A minibinder and its interface with a toxin

Our starting design is a helical minibinder of 93 residues that lays its second helix across the target, a toxin.

The binder begins as: NSEIDRLIRELDALSAQMRERDKIYRELNDQNDELEPKYIELQQERGEVMGGILKAITLPMPDAERIRRLKALVAAAKAYLEFADRAIAEARQ

The toxin reads: MKPITWDPGKNALLRSERGVSFEDVVFHISVGDILDTLEHPNQERYPGQRIHVIEIEGYAYLVPYVETADEVFLKTIIPSRKATKTYLGGP

Binder Ile40 sits among the toxin's His40, Pro41, Ile51 and Leu62, with polar and charged contacts on either side. Nobody has measured binding here: both structures and outcomes are computed predictions. Each candidate makes replacements in the working design, the best binder so far, and residues are the binder's unless assigned to the toxin.

With Gln43Leu, the binder is predicted to bind far less avidly. Gln43 hydrogen-bonds to toxin Arg18 and rests against toxin Ile78. Leucine cannot make that bond, which may be why no reliable bound arrangement emerges.

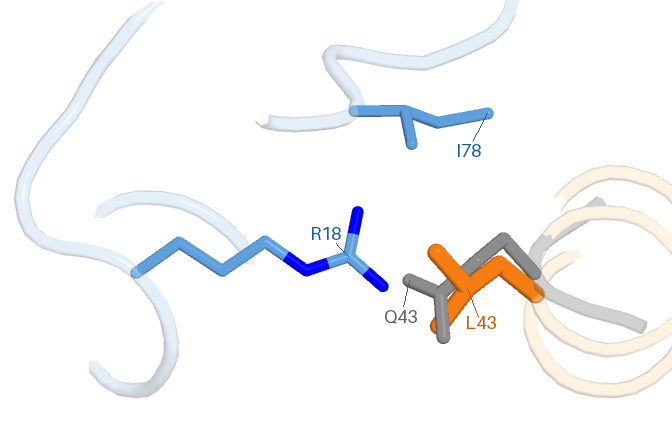
Gln43Leu beside toxin Arg18 and Ile78, with the old side chain gray, the new one orange and toxin residues blue. These views use one predicted model apiece and draw its polar contacts as dashes; a bond that most other predictions lack is treated as absent in the text.

The model says Glu36Ala, Ile40Ala and Glu41Gln together greatly weaken the interface, leaving the binder's position uncertain. Glu36 normally hydrogen-bonds to toxin Ser80, and Glu41 to toxin Asn42. Trimming Ile40 also removes nonpolar bulk, so any of these could be responsible.

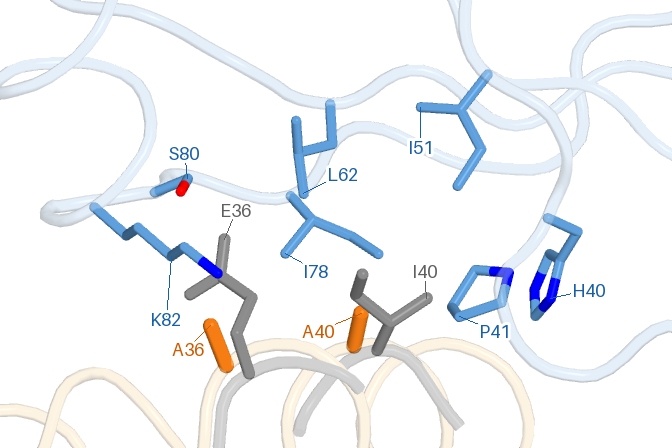
Ile40Ala and Glu36Ala, overlaid on the earlier pose, near toxin Ile51, Leu62, Ser80 and Lys82.

Consider Asp5Ala with Asp33Pro, which sharply worsens predicted binding. Position 5 lies outside the interface. Proline at 33 still touches toxin Lys82 but gives up the salt bridge to toxin Lys85, and may also constrain the helix backbone.

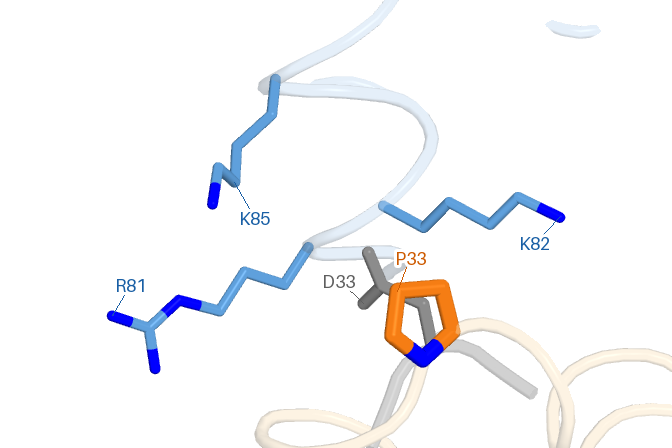
Asp33Pro with toxin Arg81, Lys82 and Lys85.

When Leu54Ile is included, the binder is expected to outbind the working design. Leucine touches toxin Gly9, while isoleucine, branching nearer the backbone, also meets Ala12 and Leu13 on that toxin helix. The broader packing seems to outweigh a lost hydrogen bond from Tyr39, and we keep Ile54.

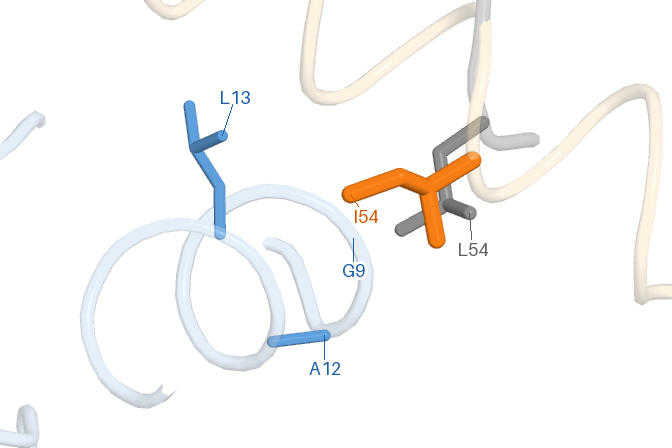
Leu54Ile with toxin Gly9, Ala12 and Leu13.

Gln44Glu with Leu70Met probably leaves binding about as tight, by the model's estimate. Glutamate, shaped much like glutamine, retains the hydrogen bond to toxin His40 and the packing against toxin Tyr46 and Pro64, though not the bond to toxin Gln49. Position 70 makes no lasting contact. Neither replacement is kept.

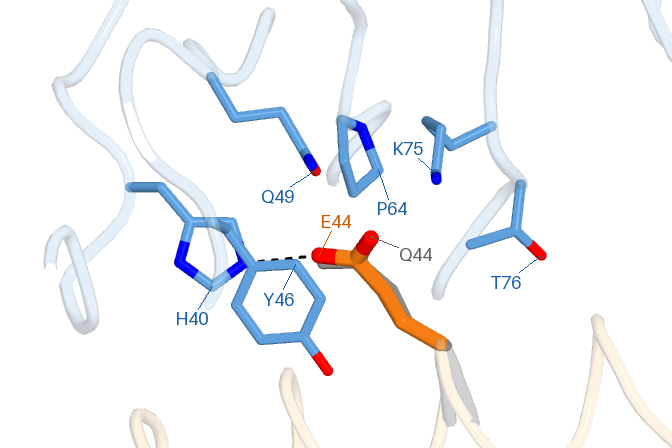
Gln44Glu among toxin His40, Tyr46, Gln49 and Pro64.

Arg46Lys renders the modelled binder far less potent at binding. Both side chains pair with toxin Glu17 and sit near the positive toxin Arg18. Ile54 slips off toxin Ala12, but the contacts hardly explain so large a drop.

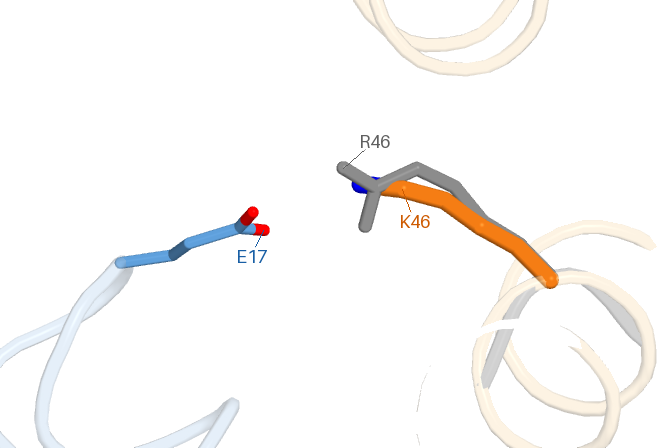
Arg46Lys beside toxin Glu17.

With Glu41Asn, the predicted hold on the toxin is much weaker. The shorter, neutral side chain still touches toxin Asn42 but loses the hydrogen bond to it and the contact with toxin Tyr46, suggesting that reach matters. Glu48 also loses its salt bridge to toxin Lys10.

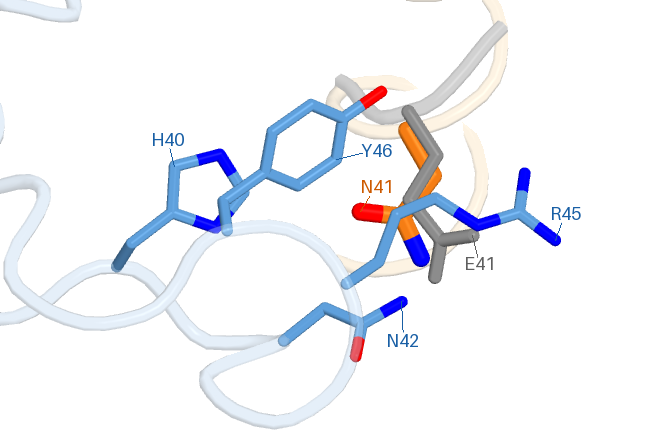
Glu41Asn near toxin Asn42, Arg45 and Tyr46.

The model says Pro37Gln with Ile40Thr severely weakens the interface. Gln37 still meets toxin Pro41, but of isoleucine's partners, threonine retains only toxin Ile78. A smaller, polar residue plausibly suits this greasy patch poorly, though its effect is not isolated.

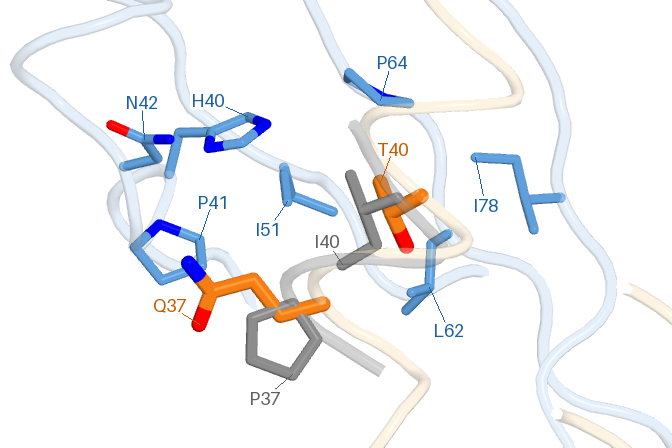
Ile40Thr and Pro37Gln among toxin Pro41, Ile51, Leu62 and Ile78.

Take Glu45Lys, which makes computed binding far worse. Glutamate forms a salt bridge with toxin Arg45 and a hydrogen bond with toxin Tyr46. Lysine loses both and sets a positive charge beside the arginine, so repulsion likely contributes.

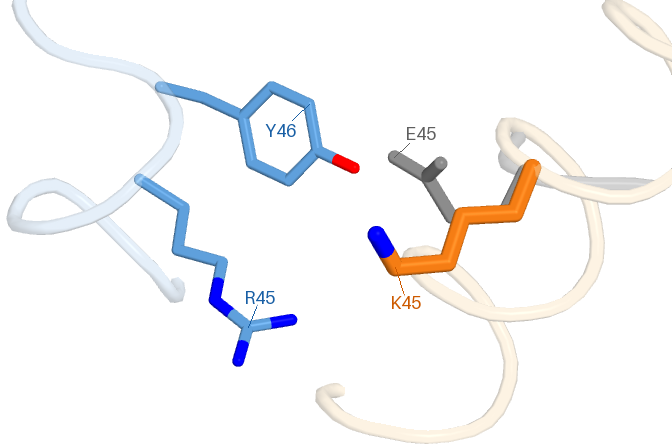
Glu45Lys beside toxin Arg45 and Tyr46.

Once Ser2Glu, Gln44Asp and Ile54Val are included, the binder is expected to fall far behind the working design. It cannot be placed reliably. Ser2 has no stable toxin contact to lose, so the shortened side chains at 44 and 54 are the likelier causes, perhaps falling short of their partners.

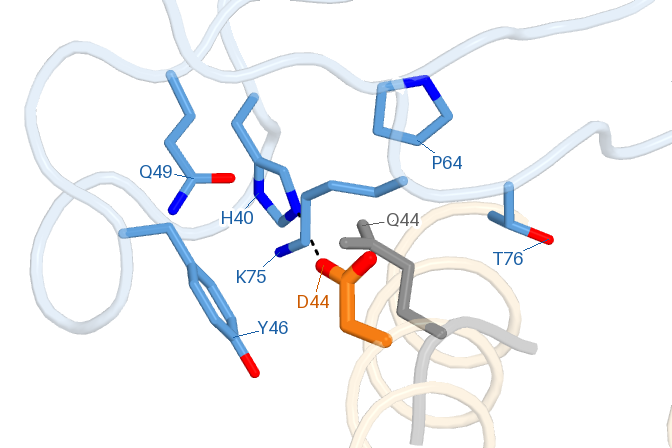
Gln44Asp among toxin His40, Tyr46, Gln49 and Pro64.

Pro37Ile, the prediction suggests, leaves the binder attached much less tightly. Proline sits early in the second helix against toxin Pro41, and isoleucine yields no dependable complex. The compact ring may provide a fit or backbone shape that isoleucine cannot.

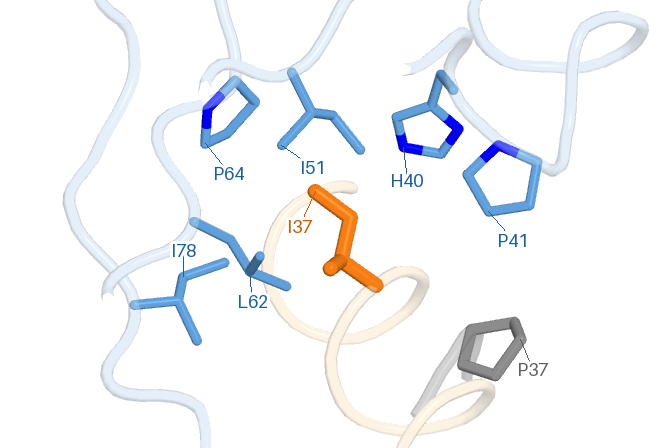
Pro37Ile near toxin His40, Pro41 and Ile51.

Together, Glu41Trp, Lys55Asn and Phe83Gln make for a more potent binder in the model. Tryptophan gives up the hydrogen bond to toxin Asn42 and lies against toxin Arg45 and Tyr46. Asn55 trades a salt bridge with toxin Asp7 for hydrogen bonds to that residue and the backbone of toxin Gly9. Position 83, on the third helix, loses only a glancing contact. All three carry forward, their contributions unresolved.

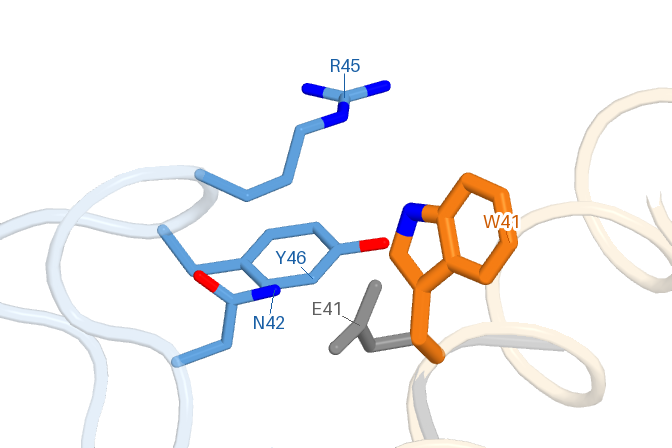
Glu41Trp with toxin Asn42, Arg45 and Tyr46.

With Pro37Met, Gly51Ser and Asn55Ser, predicted binding is far less avid. Met37 still touches toxin Pro41, but Ser55 loses asparagine's hydrogen bonds. Ser51 now presses against toxin Lys10, possibly displacing it, since Glu48 loses its salt bridge to that lysine.

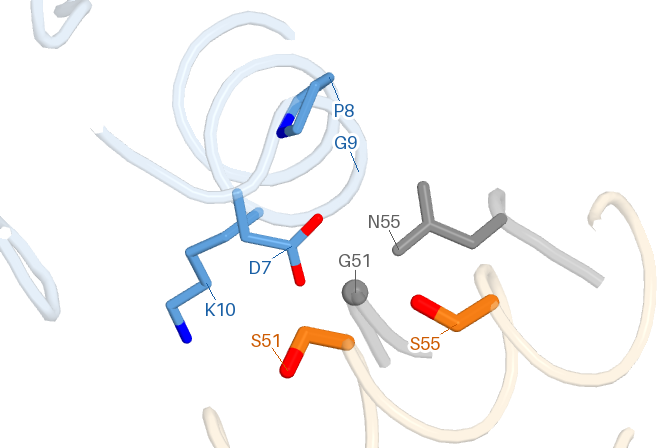
Gly51Ser and Asn55Ser beside toxin Asp7, Gly9 and Lys10.

The model says Pro37Ala, Trp41Glu and Asn55Lys weaken the interface. Positions 41 and 55 regain their former contacts, and alanine still meets toxin Pro41, but Glu48 parts from toxin Lys10. We cannot separate the reversions from the loss of proline.

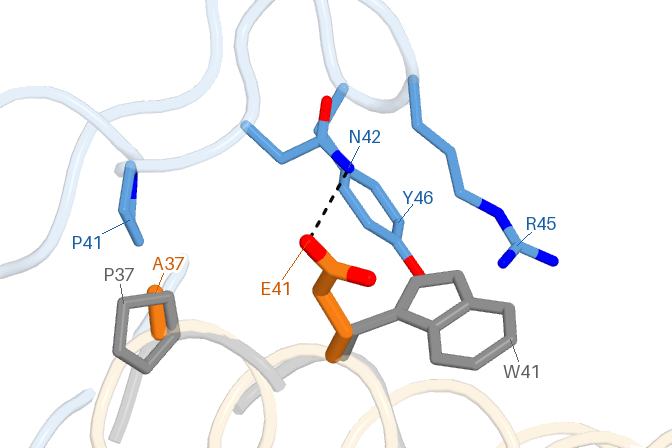
Trp41Glu and Pro37Ala with toxin Pro41, Asn42, Arg45 and Tyr46.

Consider Glu36Pro with Met50Arg, which greatly worsens predicted binding and gives no trustworthy placement. Proline cannot supply the hydrogen bond to toxin Ser80, while arginine puts a charge where methionine lies against toxin Leu13. Either could be costly.

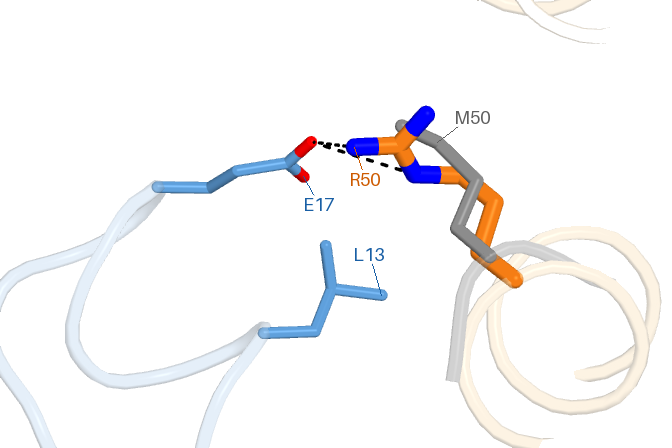
Met50Arg near toxin Leu13 and Glu17.

When Trp41Glu and Gly47Thr are included, the binder is expected to outbind the working design. Where glycine only grazes the surface, threonine nestles against toxin Leu13 and hydrogen-bonds to toxin Thr76, suiting a spot that is partly greasy and partly polar. Glu41 recovers its bond to toxin Asn42 and forms a salt bridge with toxin Arg45. The gain belongs to the pair, and both stay.

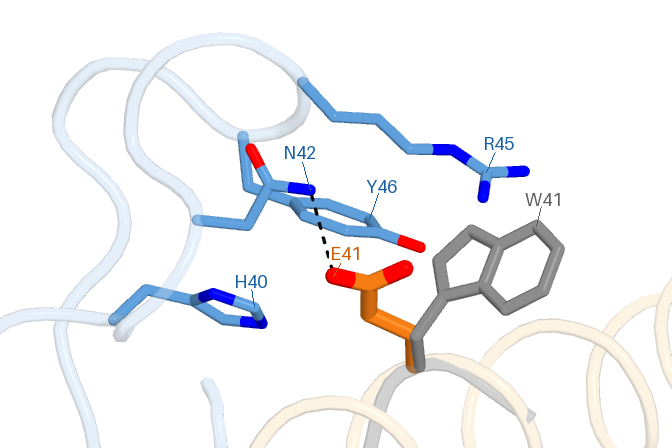
Trp41Glu with toxin His40, Asn42, Arg45 and Tyr46.

Gln44Val with Glu45Trp probably leaves binding far looser, according to the model. Valine cannot make glutamine's hydrogen bonds, and tryptophan finds no lasting partner in place of toxin Arg45 and Tyr46. Ile40 loses some packing too. This stretch appears to need polar groups.

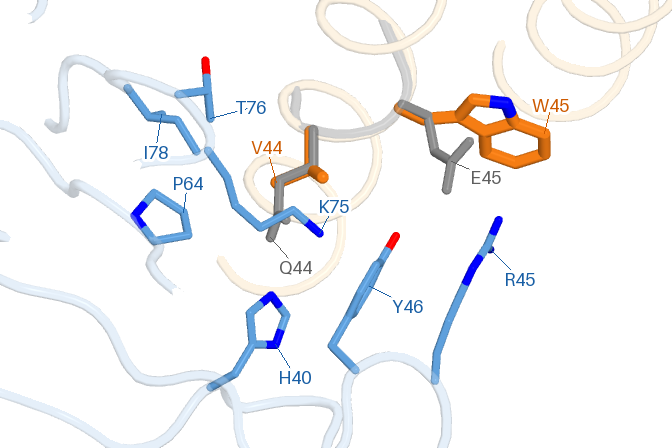
Gln44Val and Glu45Trp among toxin His40, Arg45, Tyr46 and Pro64.

Glu36Leu with Arg46Ala lowers the predicted binding potency. Leucine merely brushes toxin Leu62, giving up toxin Ser80 and Lys82, and alanine loses the salt bridge to toxin Glu17. A new bridge from Asp33 to toxin Lys82 apparently does not compensate.

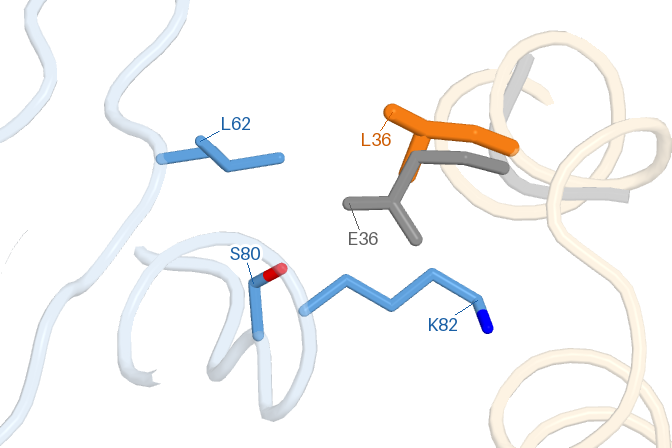
Glu36Leu near toxin Leu62, Ser80 and Lys82.

The best design overall carries Gly47Thr, Leu54Ile, Lys55Asn and Phe83Gln, and is predicted to bind far better than the start. Its sequence is: NSEIDRLIRELDALSAQMRERDKIYRELNDQNDELEPKYIELQQERTEVMGGIINAITLPMPDAERIRRLKALVAAAKAYLEQADRAIAEARQ

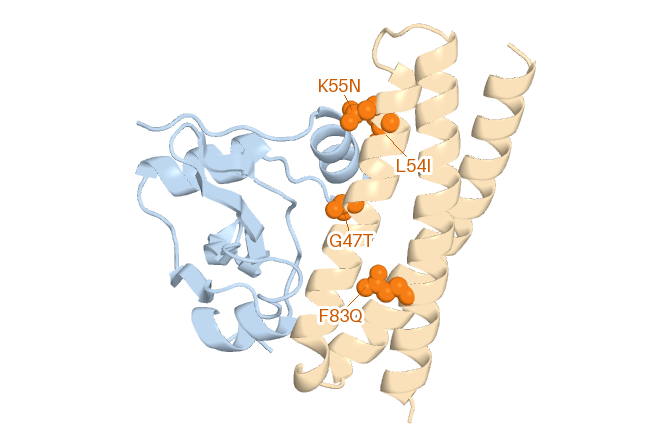
The whole complex, with the toxin pale blue, the binder pale orange and side chains that differ from the start as orange spheres.

So what does this toxin want? The predictions favor an interface carried by the second helix, with Ile40 on the hydrophobic patch around toxin Ile51, Leu62 and Ile78, and Pro37 against toxin Pro41. Farther along, they favor Thr47, Met50 and Ile54 gathered around toxin Leu13, although only Ile54 shows its benefit in isolation.

Around that packing, they favor hydrogen-bonding side chains with enough reach: Glu36, Gln43, glutamine or glutamate at 44, and Asn55. Glu45 and Glu48 complement toxin Arg45 and Lys10, and Arg46 pairs with toxin Glu17. Position 41 accommodates glutamate or tryptophan in the combinations tried.

They disfavor isoleucine at 37, asparagine at 41, leucine at 43 and lysine at 45 or 46. Less certainly, because the replacements come in groups, they also argue against shrinking 40 or 44, placing a charge at 50 and introducing proline at 33 or 36.